The target is a cupin domain protein from Legionella spiritensis.

Target sequence: MMKCVPKPHHLVVDSRLVLCTMRSYRELAVANHMFPEMIKNMEKVNLEQFSFYQPSSKAFITFTEIPKGAIIPPHTHQNPVCNYLVSGKLEVEFEQTKKIINAGEWFEIIIGQSHALKCLEEASMIEVWPDGIDE

Starting nanobody, numbered sequentially along the chain: QVKLQESGGGLVQPGESLTLSCAVSVRIPASALLGWYRQAPGKQREMVASILFHYMRSYLDSVKGRFTVSRDNTKNTVKLQMNSLKPEDTAIYYCNAKRFEDGEAYDYWGQGTQVTVSS

Co-folded model of the target and the binder:
């Protein structure tokens, strides 16, 4: 159990831990909310301590194997998609930023967001299209 | 070296259909962004439809539901099925292919095919 900067208004138990845990606390907090917004905005069913995020009947899911060195040119979508990288490594370029996506990470593409993709290490990816791929 | 050649344009009556076809001189990589643009006299060229892989399609709002873009990698072709044609669809239609190779972006255009929908 990592004990970091306790929540707002917490007592600090170790000053070196405070500096270390500022970044670690953010990373841990992000990890505690691992699903992206597109999943968390689905219909939610709470049953006791369990939470279920259930896609509508419009949703489309596909599984993609991407060869090392593949390059997808800049483009946009007319439907939102969130992707989960099962294995490999991708570089995703948005208009003003590049992001490295490692295995175990999600990345979202919203409607009209220009993006390009470069496969740095052979990859397997889950694509979740909450609103489907037709419209 | 990549050549795109459109065919299938012509003169039709409102409500009729046309199928445009674009032959690409080389094998089309799956990751290429293929599409159709159009330009009416006195207007800017506009994207009509695009396709990435076999399933990621985008359409101009005014043609959505009437036009369908598809690709056939075995024949190196991209097609535009145009149904319920209207006079405002009158334009020169251009085939386009966008791809990256060796760090370079390539943007190829055909010569265009005229589609005229009589009023």

All structures here are computed, and calculation rather than experiment decides whether an edit helps binding, hurts it or leaves it unchanged.

The first mutant changes the binder's leucine 33 to isoleucine and lysine 98 to arginine. Leu33, in CDR1, rests against target His75, while Lys98, in CDR3, grazes target Pro73. The pair is predicted to weaken binding greatly, and no reliable pose emerges. Both edits are conservative, and the old contacts do not explain so large a loss.

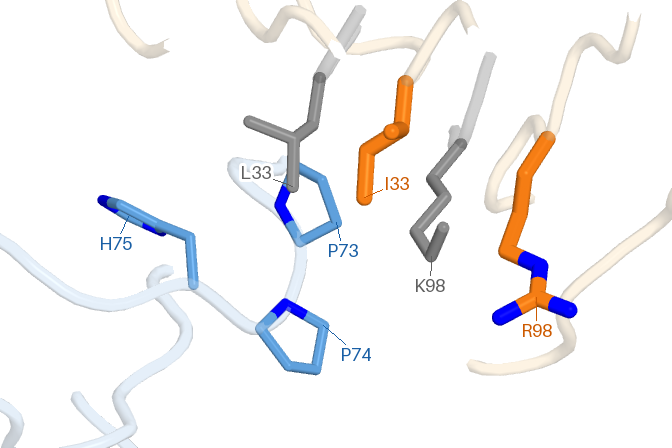
Leucine 33 to isoleucine and lysine 98 to arginine near target Pro73, Pro74 and His75, with old side chains gray, new ones orange and target residues blue. Each close-up shows one of several predicted models, with close polar atoms joined by dashes; the description keeps to bonds found in a majority of the models.

Returning to the starting design, the next mutant changes tyrosine 55 to glutamate and serine 58 to glutamate, both in CDR2. Tyr55 lies against target Phe60, Thr62, Trp129 and Ile133 and hydrogen-bonds to target Glu127; Ser58 touches target Gln78. The calculation strongly disfavors this mutant and cannot place it with confidence. Glutamate at 55 would put negative charge among largely nonpolar groups and beside another carboxylate, a plausible cause.

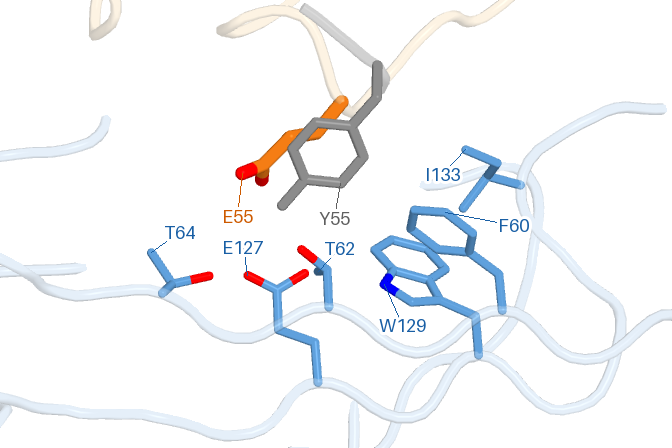
Tyrosine 55 to glutamate, overlaid on the earlier pose, with target Phe60, Thr62, Glu127, Trp129 and Ile133.

Also in CDR2, leucine 52 to phenylalanine is paired with phenylalanine 53 to arginine. Both original residues contact target Ile72, and Leu52 also meets target His75. The mutant is expected to be a much weaker binder, with an uncertain pose. A ring may fit poorly at 52, and charged arginine may be a poor partner for isoleucine.

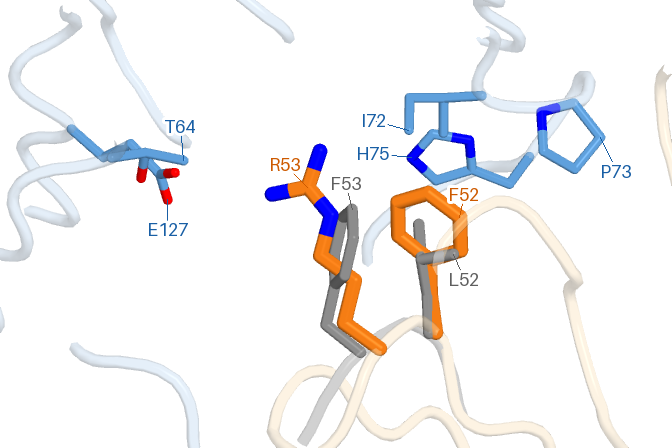
Leucine 52 to phenylalanine and phenylalanine 53 to arginine, overlaid on the earlier pose, near target Ile72 and His75.

Leucine 33 to phenylalanine comes next, with tyrosine 59 to phenylalanine. Leu33 contacts target His75, and the backbone of Tyr59, in CDR2, hydrogen-bonds to target Gln78. By the score the mutant is far inferior, and its placement is unresolved. A backbone bond should not need the tyrosine hydroxyl, so crowding at 33 is one possibility, though neither edit is tested alone.

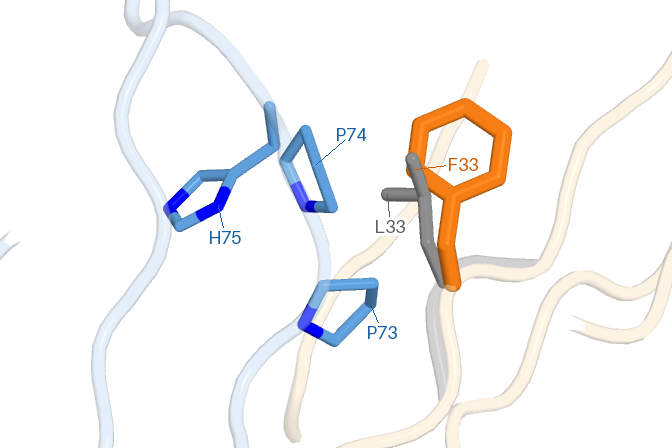
Leucine 33 to phenylalanine, overlaid on the earlier pose, near target Pro73, Pro74 and His75.

Another mutant combines serine 31 to aspartate with tyrosine 59 to methionine. Ser31, in CDR1, hydrogen-bonds to the backbone of target Ile71, while Tyr59 makes its backbone bond to target Gln78. These edits are expected to reduce affinity sharply, and they leave no dependable pose. Aspartate cannot ordinarily donate a hydrogen bond as serine does, which may matter here.

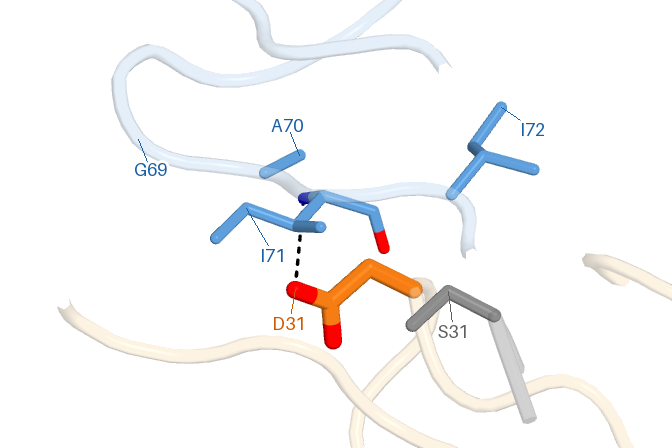
Serine 31 to aspartate beside target Ala70, Ile71 and Ile72.

Leucine 52 to phenylalanine returns, now with phenylalanine 100 to tyrosine. Leu52 sits against target Ile72 and His75, and Phe100, in CDR3, covers target Ile71, Pro73 and Pro74. The calculation disfavors this mutant, and the pose is again doubtful. Both mutants with Phe52 lose ground, which casts suspicion on that ring without clearing the added hydroxyl at 100.

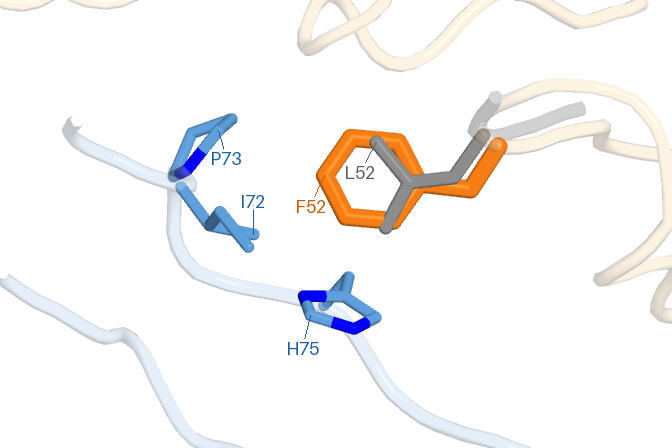
Leucine 52 to phenylalanine beside target Ile72, Pro73 and His75.

The following mutant joins leucine 33 to isoleucine with arginine 99 to tryptophan. Leu33 touches target His75, whereas Arg99, in CDR3, has no consistent contact with the target. This mutant is expected to be a stronger binder and becomes the best design so far, so both edits carry forward. Ile33 keeps His75 and adds target Pro73, which Trp99 also brushes. More nonpolar contact around that proline may explain the gain. Since Ile33 also appeared in the first mutant, its effect seems to depend on the accompanying edit.

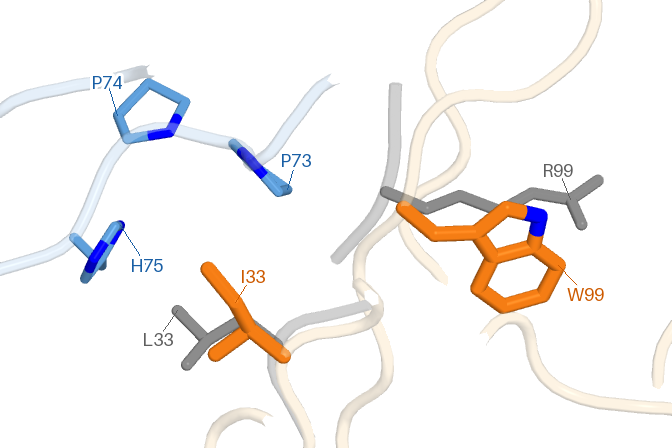
Leucine 33 to isoleucine and arginine 99 to tryptophan near target Pro73, Pro74 and His75.

On this new background, leucine 52 to isoleucine is tried with arginine 57 to serine. Leu52 contacts target Ile72 and His75, and Arg57, in CDR2, only skims target Gln78. A large drop in affinity is expected, and the model finds no convincing pose. Isoleucine has leucine's size but branches nearer the backbone, so shape may matter at 52; alternatively, Arg57 may contribute more than its light contact suggests.

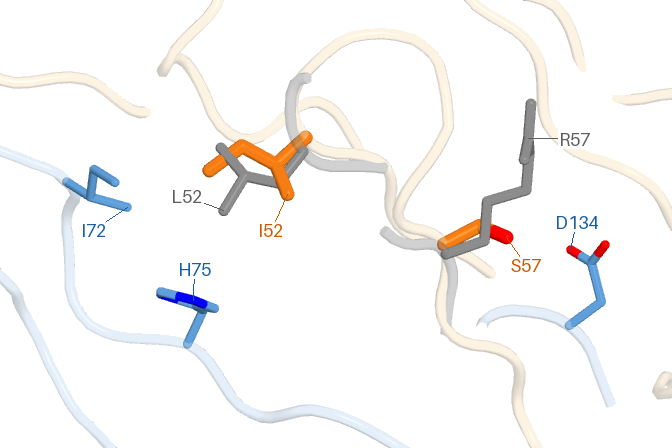
Leucine 52 to isoleucine and arginine 57 to serine, overlaid on the earlier pose, with target Ile72, His75 and Asp134.

Next come leucine 52 to proline and methionine 56 to phenylalanine. Leu52 leans on target Ile72 and His75, and Met56, in CDR2, on target His77 and Trp129. The mutant is far inferior by the score to the best design so far and has no trustworthy pose. Proline could distort the CDR2 backbone, and a rigid ring may not fit where flexible methionine does.

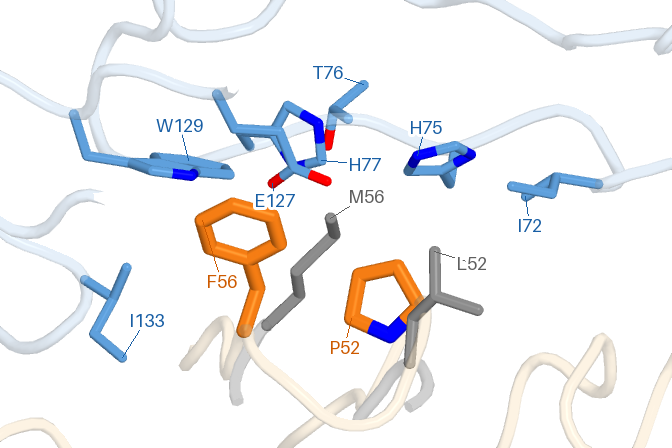
Leucine 52 to proline and methionine 56 to phenylalanine, overlaid on the earlier pose, with target Ile72, His75, His77 and Trp129.

Tyrosine 55 to asparagine is then combined with arginine 57 to methionine. Tyr55 spans the target patch around Phe60 and Trp129 and bonds to target Glu127, while Arg57 lightly touches target Gln78. The edits are predicted to weaken binding markedly, leaving the complex ill defined. Asparagine can form hydrogen bonds, but it probably lacks the reach and broad surface of tyrosine.

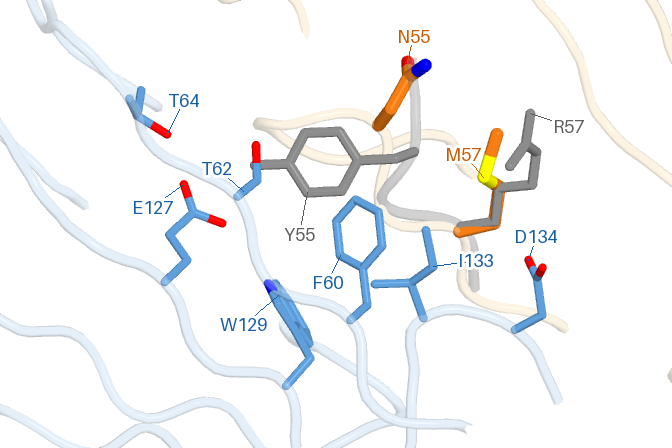
Tyrosine 55 to asparagine and arginine 57 to methionine, overlaid on the earlier pose, with target Phe60, Glu127, Trp129 and Asp134.

A further mutant changes serine 31 to valine and tyrosine 59 to leucine, at the residues that hydrogen-bond to target Ile71 and Gln78, respectively. It is heavily disfavored by the calculation, with no settled pose. Valine, like aspartate, lacks serine's hydroxyl. However, both edits at 31 come with the loss of Tyr59, so the two effects cannot be separated.

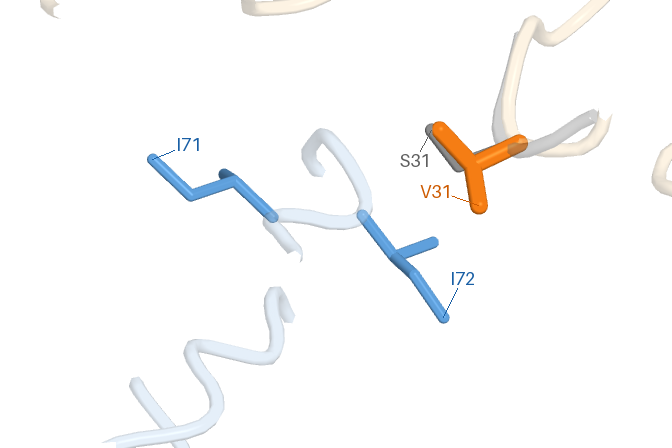
Serine 31 to valine, overlaid on the earlier pose, beside target Ile71 and Ile72.

In CDR3, lysine 98 to arginine is paired with phenylalanine 100 to methionine. Lys98 grazes target Pro73, and Phe100 now rests on target Ile71 and Pro73. The pair is expected to enhance affinity, and both edits are kept in what becomes the best design so far. Arg98 hydrogen-bonds to the backbone of target Pro74, and Met100 preserves both contacts of the phenylalanine. The new bond is a plausible source of the gain, though neither edit is isolated. Ile33 and Arg98, disfavored together in the first mutant, now coexist, perhaps because their neighbors at 99 and 100 have changed.

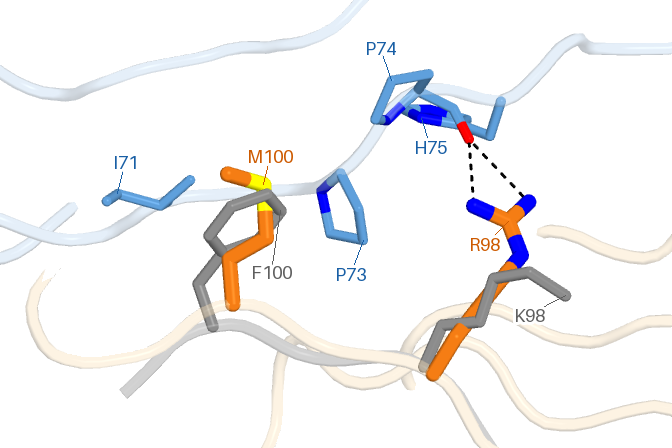
Lysine 98 to arginine and phenylalanine 100 to methionine with target Ile71, Pro73, Pro74 and His75.

From that design, the next mutant changes isoleucine 33 to proline and methionine 100 to serine. Ile33 contacts target Pro73 and His75, and Met100 contacts target Ile71 and Pro73. The result is expected to be a far weaker binder, and it cannot be positioned reliably. Both edits shrink side chains that cover Pro73, and proline may also strain CDR1.

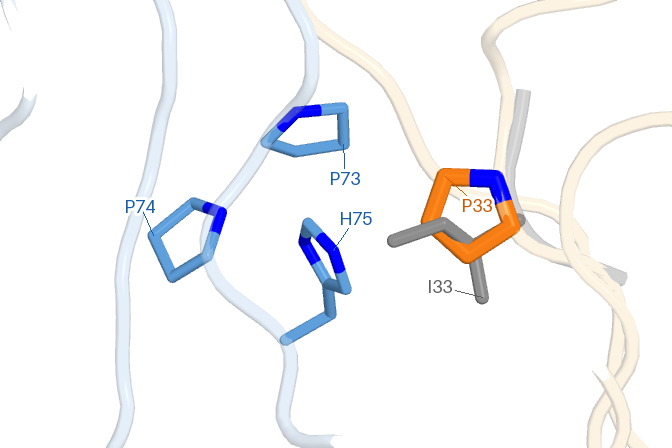
Isoleucine 33 to proline, overlaid on the earlier pose, near target Pro73, Pro74 and His75.

Tyrosine 55 to valine is tried with serine 58 to glutamine. Tyr55 retains its broad contact and its bond to target Glu127, and Ser58 adjoins target Gln78. Binding is predicted to weaken severely, with no clear pose. Valine is nonpolar but short and cannot supply the hydrogen bond. Acidic, polar and nonpolar replacements at 55 all fare badly, suggesting a need for tyrosine's ring and hydroxyl, although each comes with a second edit.

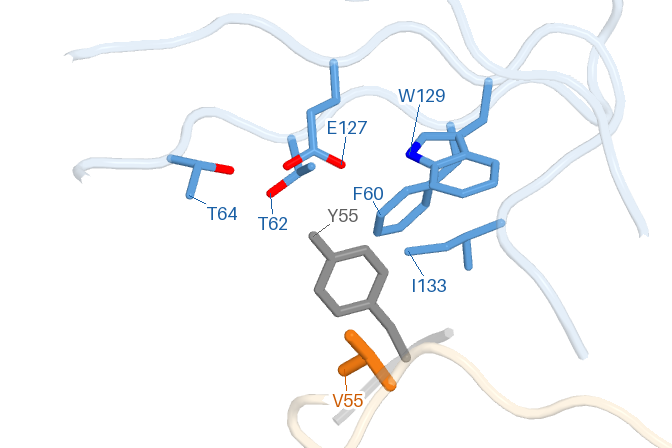
Tyrosine 55 to valine with target Phe60, Thr62, Glu127, Trp129 and Ile133.

Leucine 52 to tyrosine is combined with tyrosine 59 to asparagine. Leu52 contacts target Ile72 and His75; Tyr59 keeps its backbone bond to target Gln78 and by now also lies against target Glu135. The calculation disfavors the mutant by a wide margin and gives no credible pose. Another ring at 52 may again be a poor fit, while asparagine offers Glu135 less surface.

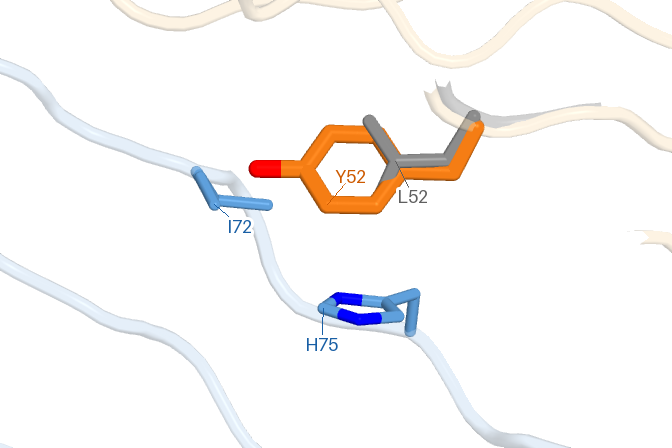
Leucine 52 to tyrosine, overlaid on the earlier pose, beside target Ile72 and His75.

The best design overall carries leucine 33 to isoleucine, lysine 98 to arginine, arginine 99 to tryptophan and phenylalanine 100 to methionine. It is expected to be a much stronger binder than the starting nanobody, and its interface is modelled with confidence.

Final sequence: QVKLQESGGGLVQPGESLTLSCAVSVRIPASAILGWYRQAPGKQREMVASILFHYMRSYLDSVKGRFTVSRDNTKNTVKLQMNSLKPEDTAIYYCNARWMEDGEAYDYWGQGTQVTVSS

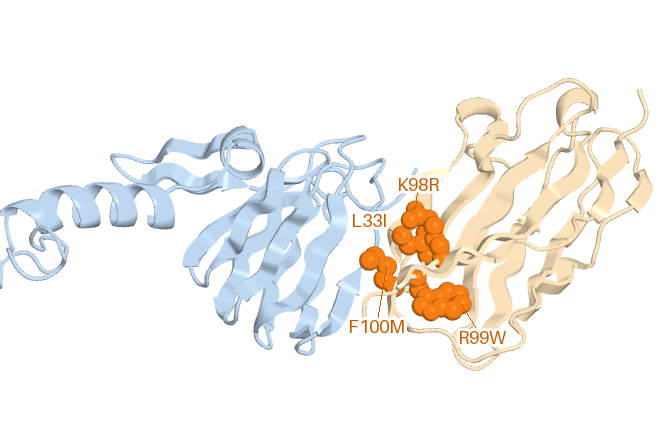
The final complex, with the target pale blue, the binder pale orange and side chains that differ from the start as orange spheres.

For this target, the predictions favor keeping CDR2 intact. Binder Tyr55 supplies a ring for target Phe60, Thr62, Trp129 and Ile133 and a hydrogen bond to target Glu127. Nonpolar Leu52 and Phe53 cover target Ile72, and flexible Met56 meets target His77 and Trp129. Small Ser58 and aromatic Tyr59 lie by target Gln78, while Tyr59 and framework residues Lys64 and Gly65 engage target Glu135.

Along the target stretch from Ile71 to His75, the predictions favor nonpolar side chains at binder positions 33, 99 and 100, with Ser31 and Arg98 hydrogen-bonding to the target backbone. They disfavor mutants that replace Ser31, Leu52, Tyr55 or Tyr59, remove Arg57, enlarge Ser58, or put proline at 33 and serine at 100. Because every edit is tested in a pair, these preferences are inferences, and even conservative substitutions are best judged together with their neighbors.